# Reshaping a minibinder against a DUF4176 protein

The surface this binder covers has two parts: a largely hydrophobic helical stretch at the target's C-terminus, and neighbouring loops and a short strand that mix polar and nonpolar groups. The target is a DUF4176 domain-containing protein from Erysipelotrichales, and the binder has 93 residues. All structures and binding effects here are computed, not measured.

Target sequence: MLKEGTMVYFLMNGYVMSGQIMNVEGNEKEYTFSIEGYSGCEGPHVIYSNQIHYTVFLSQQEAEKYKDNPQMYLAAYC

Starting binder: SKMRKNLNKILKIASGDSLSKKDRKKIKKKIRKMAKNAFNQVSDKYKKEVRQKLIFMVDFMFNYVDGEDDPKKVAELVKFFYMLLLYLIKKYQ

Predicted structure:
């Protein structure tokens, strides 16, 4: 289970973005979190822990594997 | 269908040599309409989960449309997005 303040990485328009996680809720098997600075009109986006290593990464290097493959990254949300 | 009409309009806008700021705004509006239409076709049982997926996908699409200079690449990703919307509708009946 990731701690609040952990730096995570994700892709936006071919660029690796980063931010600290916040609002961690749930348990070690299944939890949700938000990323500081990544919000919509209804507040911070809520990210499910099953997205770790698929659309949200723990290192910049891991995220960079997808920067030239927007279709694969977009499909990972499904 | 309404989704296909919006797709076809995007493809027409992206058929030129470049995308103006006005073109990008029109494309983003139609992406939002496609996503809303797909969401309305999803079973009520799954709407909360699918809404979260669509928020992230649309946000990604909007940033891509704003930053990509090649209209062919924009059109290609929007076609793929359309296919994913059809997949979500079928999956979440």
């Amino acid at each position: 289970m990731l701690k609040e303040g952990t730096m995570v990485y994700f892709l936006m328009n071919g660029y690796v973005m980063s931010g600290q996680i916040m609002n961690v809720e749930g348990n070690e098997k299944e939890y949700t979190f938000s990323i500081e600075g990544y919000s919509g009109c209804e507040g911070p986006h809520v990210i499910y822990s099953n997205q770790i290593h698929y659309t949200v990464f723990l290192s910049q290097q891991e995220a960079e594997k997808y920067k030239d493959n927007p279709q694969m990254y977009l499909a990972a949300y499904c | 269908s309404k989704m296909r009409k919006n797709l076809n309009k995007i493809l027409k806008i992206a058929s030129g040599d470049s995308l103006s700021k006005k073109d990008r705004k029109k494309i983003k509006k139609k992406i939002r309409k496609m996503a809303k239409n797909a969401f309305n076709q999803v079973s009520d049982k799954y709407k909360k989960e699918v809404r979260q997926k669509l928020i992230f996908m649309v946000d990604f699409m909007f940033n891509y449309v704003d930053g990509e200079d090649d209209p062919k690449k924009v059109a290609e990703l929007v076609k793929f997005f359309y296919m994913l919307l059809l997949y979500l509708i079928k999956k979440y009946q």

The binder's third helix initially lays Phe56, Met57 and Phe60 across the target, while its fourth follows the target from Pro70 to Cys78. Each step changes the running best and is compared with it.

## Step 1: Isoleucine for Gln52, methionine for Asp59

Isoleucine in place of Gln52 and methionine in place of Asp59, both in helix 3, are predicted to weaken binding. Gln52 only grazes the target's Val46, but Asp59 hydrogen-bonds to its Tyr38. Losing that bond may matter, though neither change is tested alone.

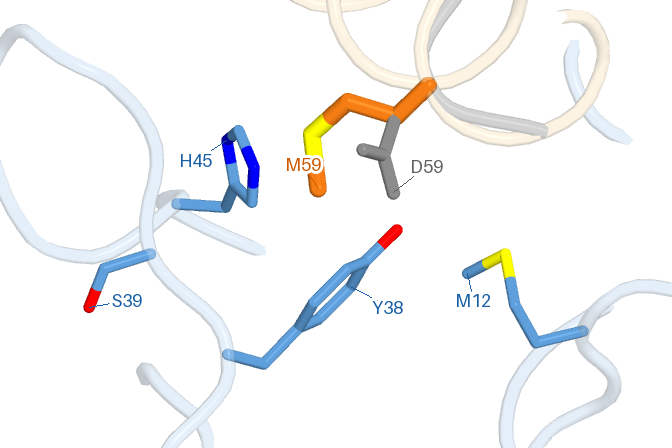
Methionine (orange) in place of Asp59 (gray), overlaid on the earlier pose, with target Met12, Tyr38, Ser39 and His45 in blue. Dashes in these pictures mark polar contacts in a single prediction; the text counts only contacts that most of the models share.

## Step 2: Aspartate for Met57

Aspartate in place of Met57 brings a large predicted loss. The methionine rests against the target's Leu74, Tyr77 and Cys78, where burying a charge is probably costly. The variant cannot be placed reliably.

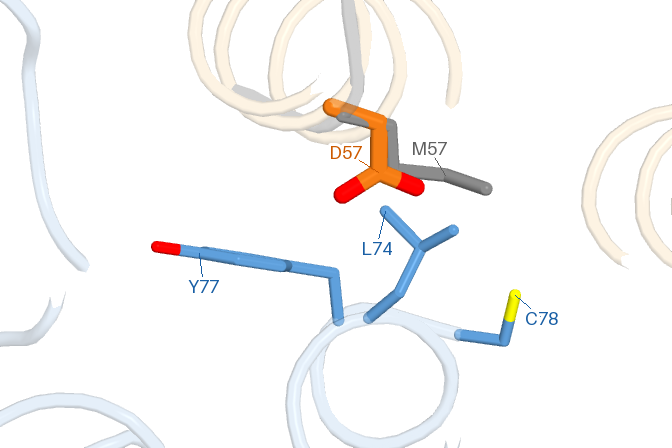
Aspartate in place of Met57, overlaid on the earlier pose beside target Leu74, Tyr77 and Cys78.

## Step 3: Phenylalanine for Leu88

Phenylalanine in place of Leu88, in helix 4, is predicted to be very damaging. Leucine contacts the target's terminal Cys78. The ring may be hard to accommodate in this particular design, but no dependable structure shows why.

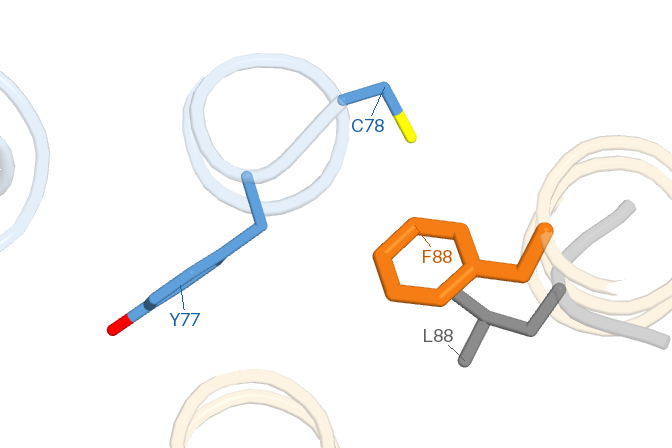
Phenylalanine in place of Leu88, near target Tyr77 and Cys78.

## Step 4: Leucine for Gly67, threonine for Phe80

With leucine in place of Gly67 and threonine in place of Phe80, the modelled interaction gets stronger. Leucine, on helix 3, leans on the target's Asn13, which glycine hardly reaches. Threonine, on helix 4, keeps contact with the target's polar Gln71 but gives up its Ala75. Either change could be responsible, and both carry forward.

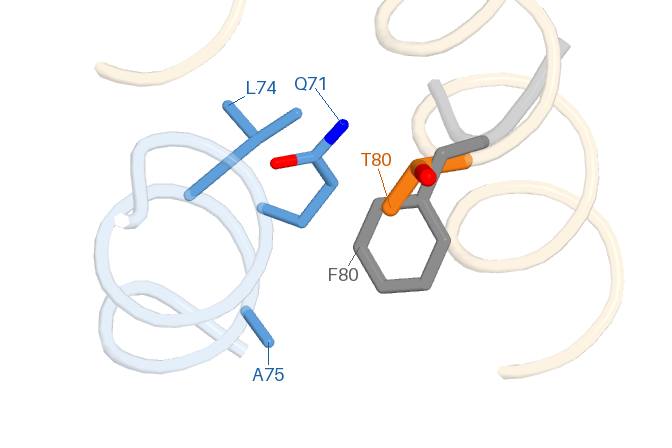
Threonine in place of Phe80, near target Gln71, Leu74 and Ala75.

## Step 5: Aspartate for Phe56, alanine for Phe60

Aspartate in place of Phe56 with alanine in place of Phe60 is predicted to be strongly deleterious. The first ring meets the target's Tyr38, His45, Val46, Ile47 and Tyr77, and the second its Pro70, Tyr73 and Leu74. Removing both while adding a charge plausibly undermines the interface's centre.

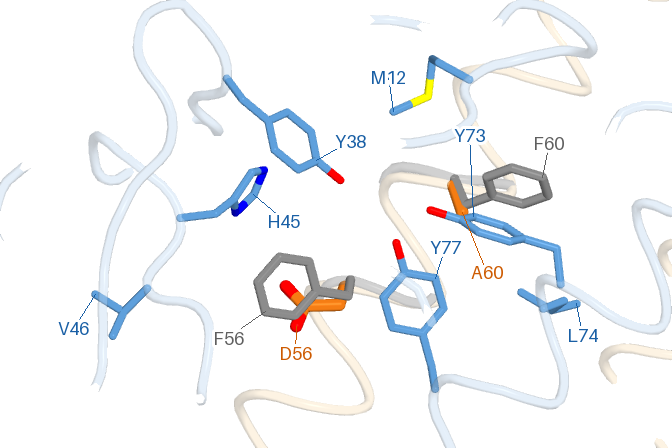
Aspartate and alanine in place of Phe56 and Phe60, overlaid on the earlier pose near target Tyr38, His45, Leu74 and Tyr77.

## Step 6: Phenylalanine for Leu77, threonine for Leu84

Phenylalanine in place of Leu77 and threonine in place of Leu84 make the modelled interaction much weaker. These helix 4 leucines flank the target's Leu74. Extra bulk at one or polarity at the other could spoil the fit.

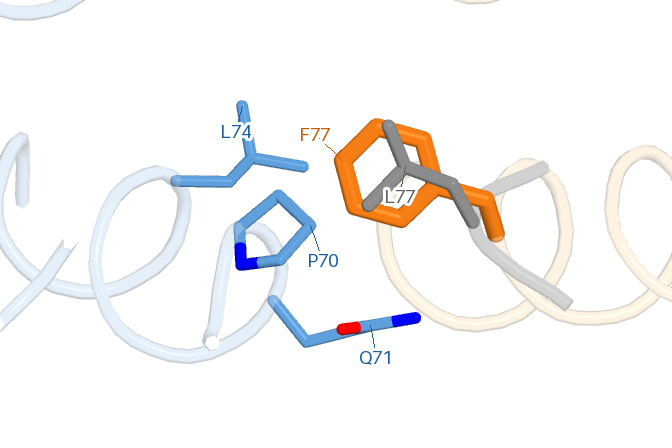
Phenylalanine in place of Leu77, near target Pro70, Gln71 and Leu74.

## Step 7: Threonine for Asn63

Threonine in place of Asn63 gives a predicted loss. Both side chains touch the target's Met12, so the contacts leave this unexplained.

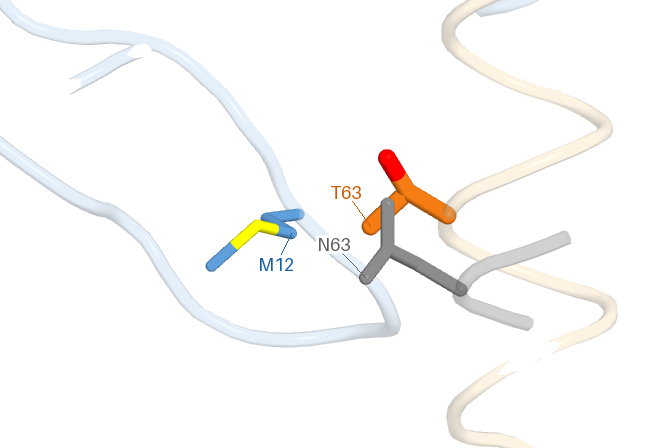
Threonine in place of Asn63, beside target Met12.

## Step 8: Threonine for Phe56, arginine for Tyr92

Threonine in place of Phe56 and arginine in place of Tyr92 are predicted to strengthen binding greatly. Of the ring's target partners, threonine retains only Tyr77. Arginine, in the binder's tail, hydrogen-bonds to the backbone of target Cys78, which tyrosine merely brushes. Its positive charge may suit that chain end.

Helix 3 also adjusts: Glu49 and Gln52 settle against the target's Tyr48 and Val46, Asp59 hydrogen-bonds to target His45, and Lys53 loses its bond to target Cys78. The credit cannot be divided, and both changes join the running best.

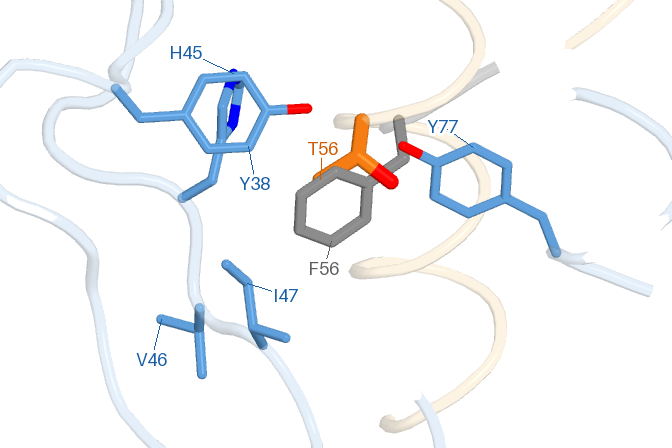
Threonine in place of Phe56, among target Tyr38, His45, Val46, Ile47 and Tyr77.

## Step 9: Glutamate for Arg32, lysine for Leu67

A large predicted loss follows from glutamate in place of Arg32 and lysine in place of Leu67. Arg32, on helix 2, skims the target's Cys41, while Leu67 covers its Asn13. The charge reversal or the new charge could be responsible, but the variant's placement is too uncertain to tell.

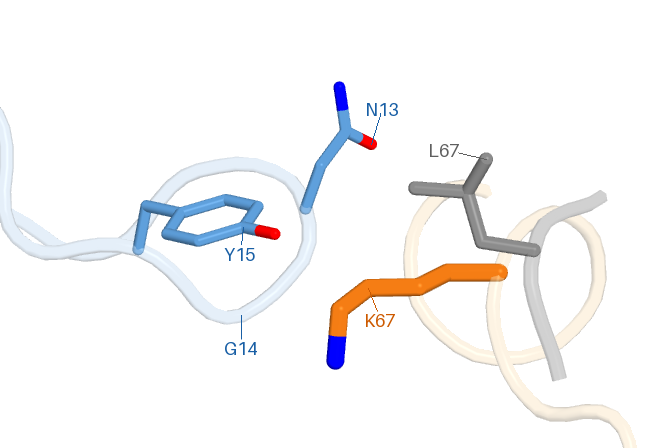
Lysine in place of Leu67, near target Asn13, Gly14 and Tyr15.

## Step 10: Threonine for Asn63, lysine for Thr80

Threonine in place of Asn63, now with lysine in place of Thr80, is predicted to be highly damaging. Residue 63 leaves the target's Met12 and scarcely reaches its Asn13, while lysine maintains contact with target Gln71. Step 7 suggests that the threonine accounts for some of the loss.

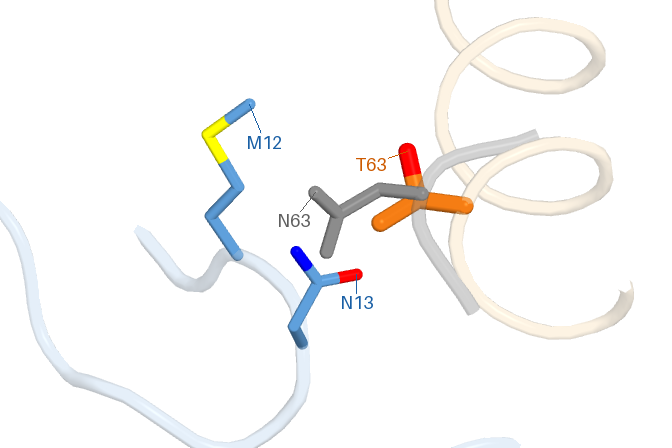
Threonine in place of Asn63, near target Met12 and Asn13.

## Step 11: Valines for Arg32 and Tyr64

With valine in place of both Arg32 and Tyr64, the modelled interaction gets far weaker. Tyr64, on helix 3, lies against the target's Pro70, a favourable ring pairing that valine cannot reproduce. Arg32 has little target contact, though valine could unsettle either helix.

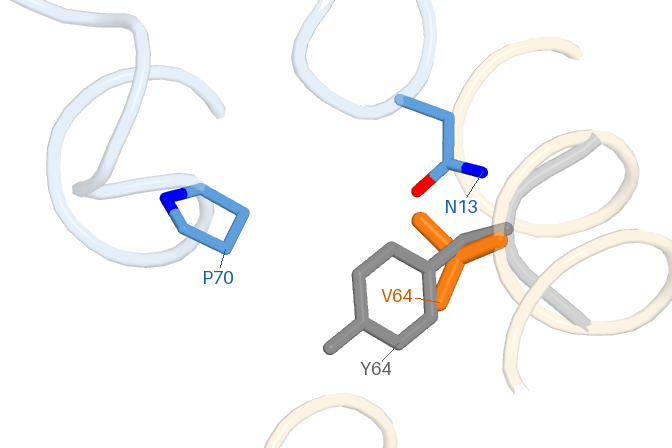
Valine in place of Tyr64, overlaid on the earlier pose beside target Asn13 and Pro70.

## Step 12: Glutamine for Thr56

Glutamine in place of Thr56 is predicted to be advantageous. The longer side chain keeps the target's Tyr77, reaches its His45, and hydrogen-bonds to its Val46 backbone and Gln51. The amide's reach to these polar partners probably explains the gain. Nearby, binder Lys53 trades a hydrogen bond to target Tyr77 for packing against it. Gln56 carries forward.

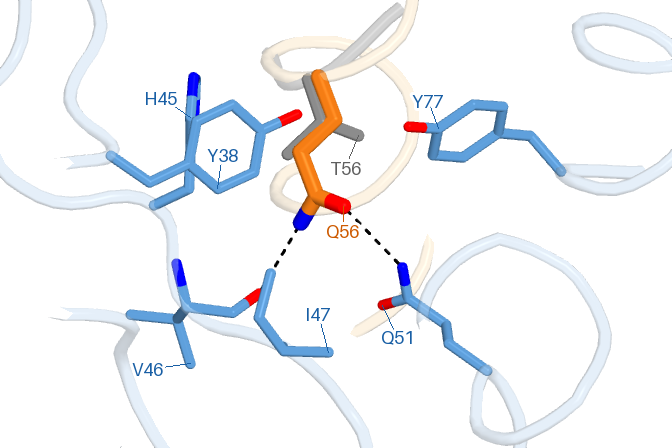
Glutamine in place of Thr56, among target His45, Val46, Gln51 and Tyr77.

## Step 13: Isoleucine for Glu49, phenylalanine for Leu67

Isoleucine in place of Glu49 with phenylalanine in place of Leu67 is predicted to be neutral. Isoleucine still meets the target's Tyr48 but cannot hydrogen-bond to its Asn50, and phenylalanine only grazes its Asn13. These thinner contacts carry no evident net cost. Neither change is kept.

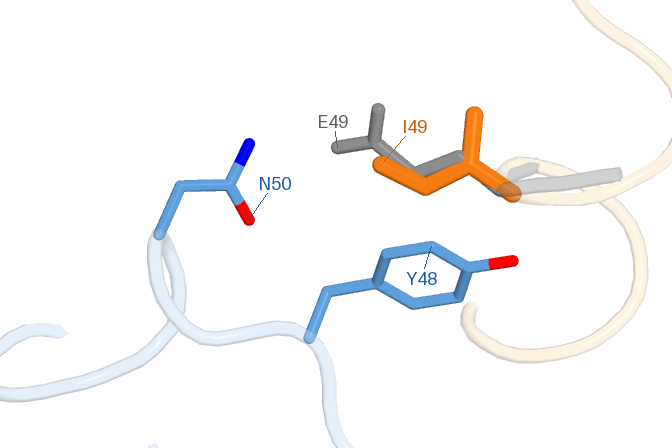
Isoleucine in place of Glu49, beside target Tyr48 and Asn50.

## Step 14: Phenylalanine for Leu88

On the current running best, phenylalanine in place of Leu88 is predicted to be tolerated, without a gain. It touches the target's Cys78 as leucine does. The contrast with step 3 suggests that its effect depends on the rest of the binder. Leucine stays.

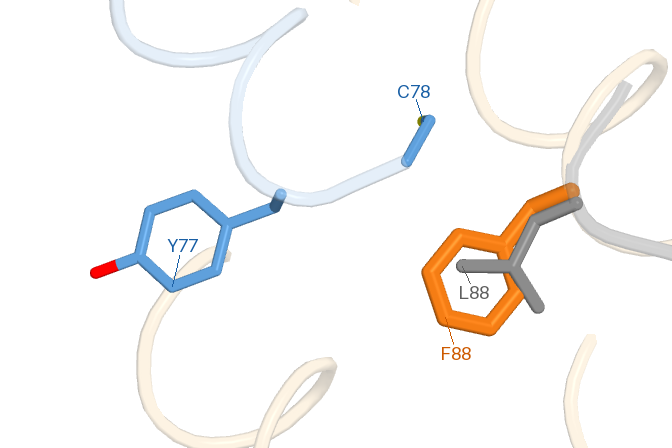
Phenylalanine in place of Leu88, beside target Tyr77 and Cys78.

## Step 15: Valine for Leu67, tyrosine for Leu84

Valine in place of Leu67 and tyrosine in place of Leu84 are predicted to weaken binding sharply. Leu84 nestles among the target's Leu74, Ala75 and Cys78, where tyrosine may be too large. Valine may also fall short of target Asn13.

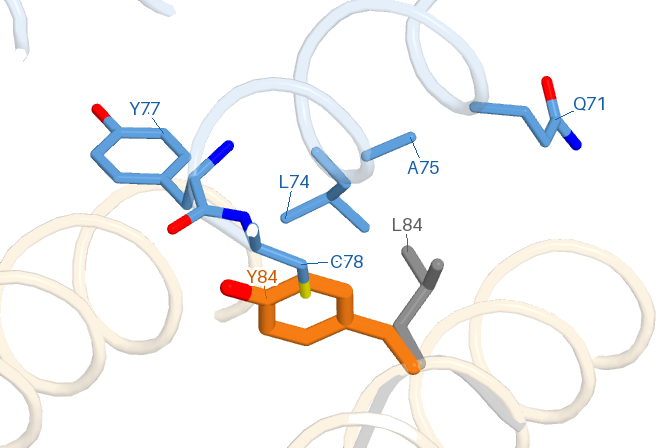
Tyrosine in place of Leu84, overlaid on the earlier pose near target Leu74, Ala75 and Cys78.

## Step 16: Tyrosine for Glu49

Tyrosine in place of Glu49 produces a large predicted loss. Contact with the target's Tyr48 survives, while the bond to its Asn50 disappears. Step 13 tolerates losing that bond, so distant effects may matter more: binder Phe60 leaves target Leu11, and binder Arg92 loses its bond to target Cys78.

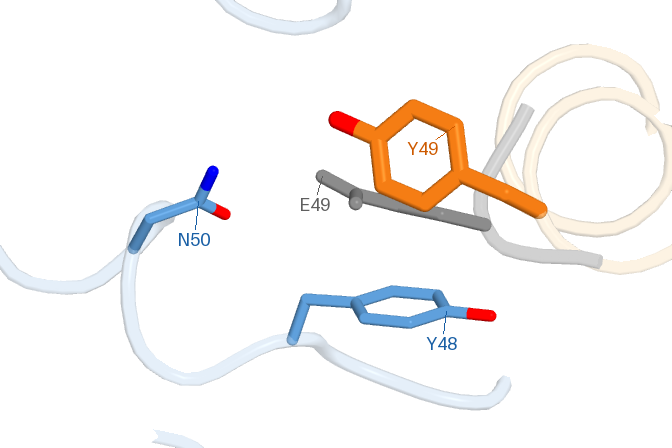
Tyrosine in place of Glu49, beside target Tyr48 and Asn50.

## Step 17: Leucines for Gln56 and Glu76

Leucine in place of both Gln56 and Glu76 is predicted to be deleterious. Leu56 contacts the target's Tyr38, His45 and Tyr77 but lacks glutamine's hydrogen bonds. Binder Arg92 also loses its bond to target Cys78, although binder Lys53 regains one to target Tyr77. Residue 76, on helix 4, only skims target Gln71 either way, making position 56 the likelier cause.

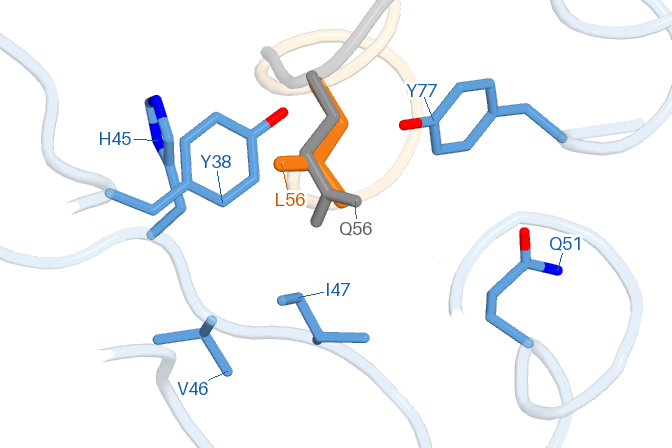
Leucine in place of Gln56, among target Tyr38, His45, Val46, Gln51 and Tyr77.

## Step 18: Alanine for Glu49, proline for Leu77

Alanine in place of Glu49 and proline in place of Leu77 leave the modelled interaction much weaker. Proline probably distorts helix 4 where leucine meets the target's Pro70, Gln71 and Leu74, and alanine offers little to its Tyr48. No reliable complex emerges to confirm either idea.

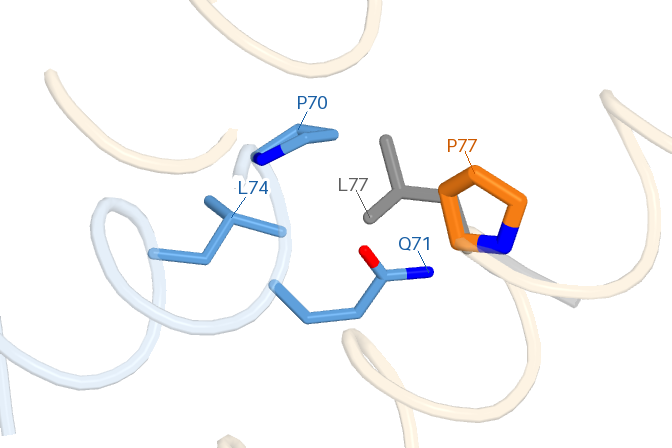
Proline in place of Leu77, overlaid on the earlier pose near target Pro70, Gln71 and Leu74.

## The resulting design

The best design overall comes from step 12 and carries Gln56, Leu67, Thr80 and Arg92. It shows a large predicted gain over the start, with a confidently modelled interface.

Final binder: SKMRKNLNKILKIASGDSLSKKDRKKIKKKIRKMAKNAFNQVSDKYKKEVRQKLIQMVDFMFNYVDLEDDPKKVAELVKTFYMLLLYLIKKRQ

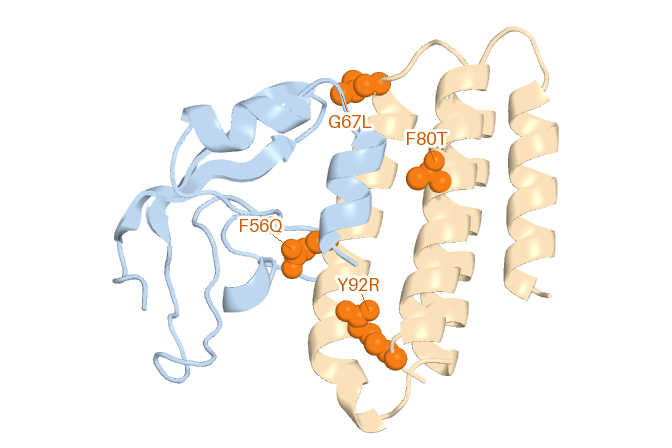
The whole final complex, with the target pale blue, the binder pale orange and side chains that differ from the start as orange spheres.

## What this target wants

The predictions favor a hydrophobic core against the target's Pro70 to Cys78 stretch: binder Met57, aromatic Phe60 and Tyr64, and leucines at 77 and 84. Of these, only Met57 is tested alone.

Around that core, they favor polar side chains with enough reach to form hydrogen bonds. The clearest case is binder Gln56, which engages the target's Val46 backbone and Gln51. Binder Arg92 at target Cys78, binder Leu67 at target Asn13 and binder Thr80 at target Gln71 each have support as half of a pair. Beside target Met12, asparagine at binder position 63 is preferred to threonine.

The predictions argue against aspartate at binder position 57, tyrosine at 49, and removing the rings at 56 and 60 together. Combinations that put aromatic, polar or helix-breaking residues at 77 or 84 also fare poorly, and phenylalanine at 88 is at best neutral.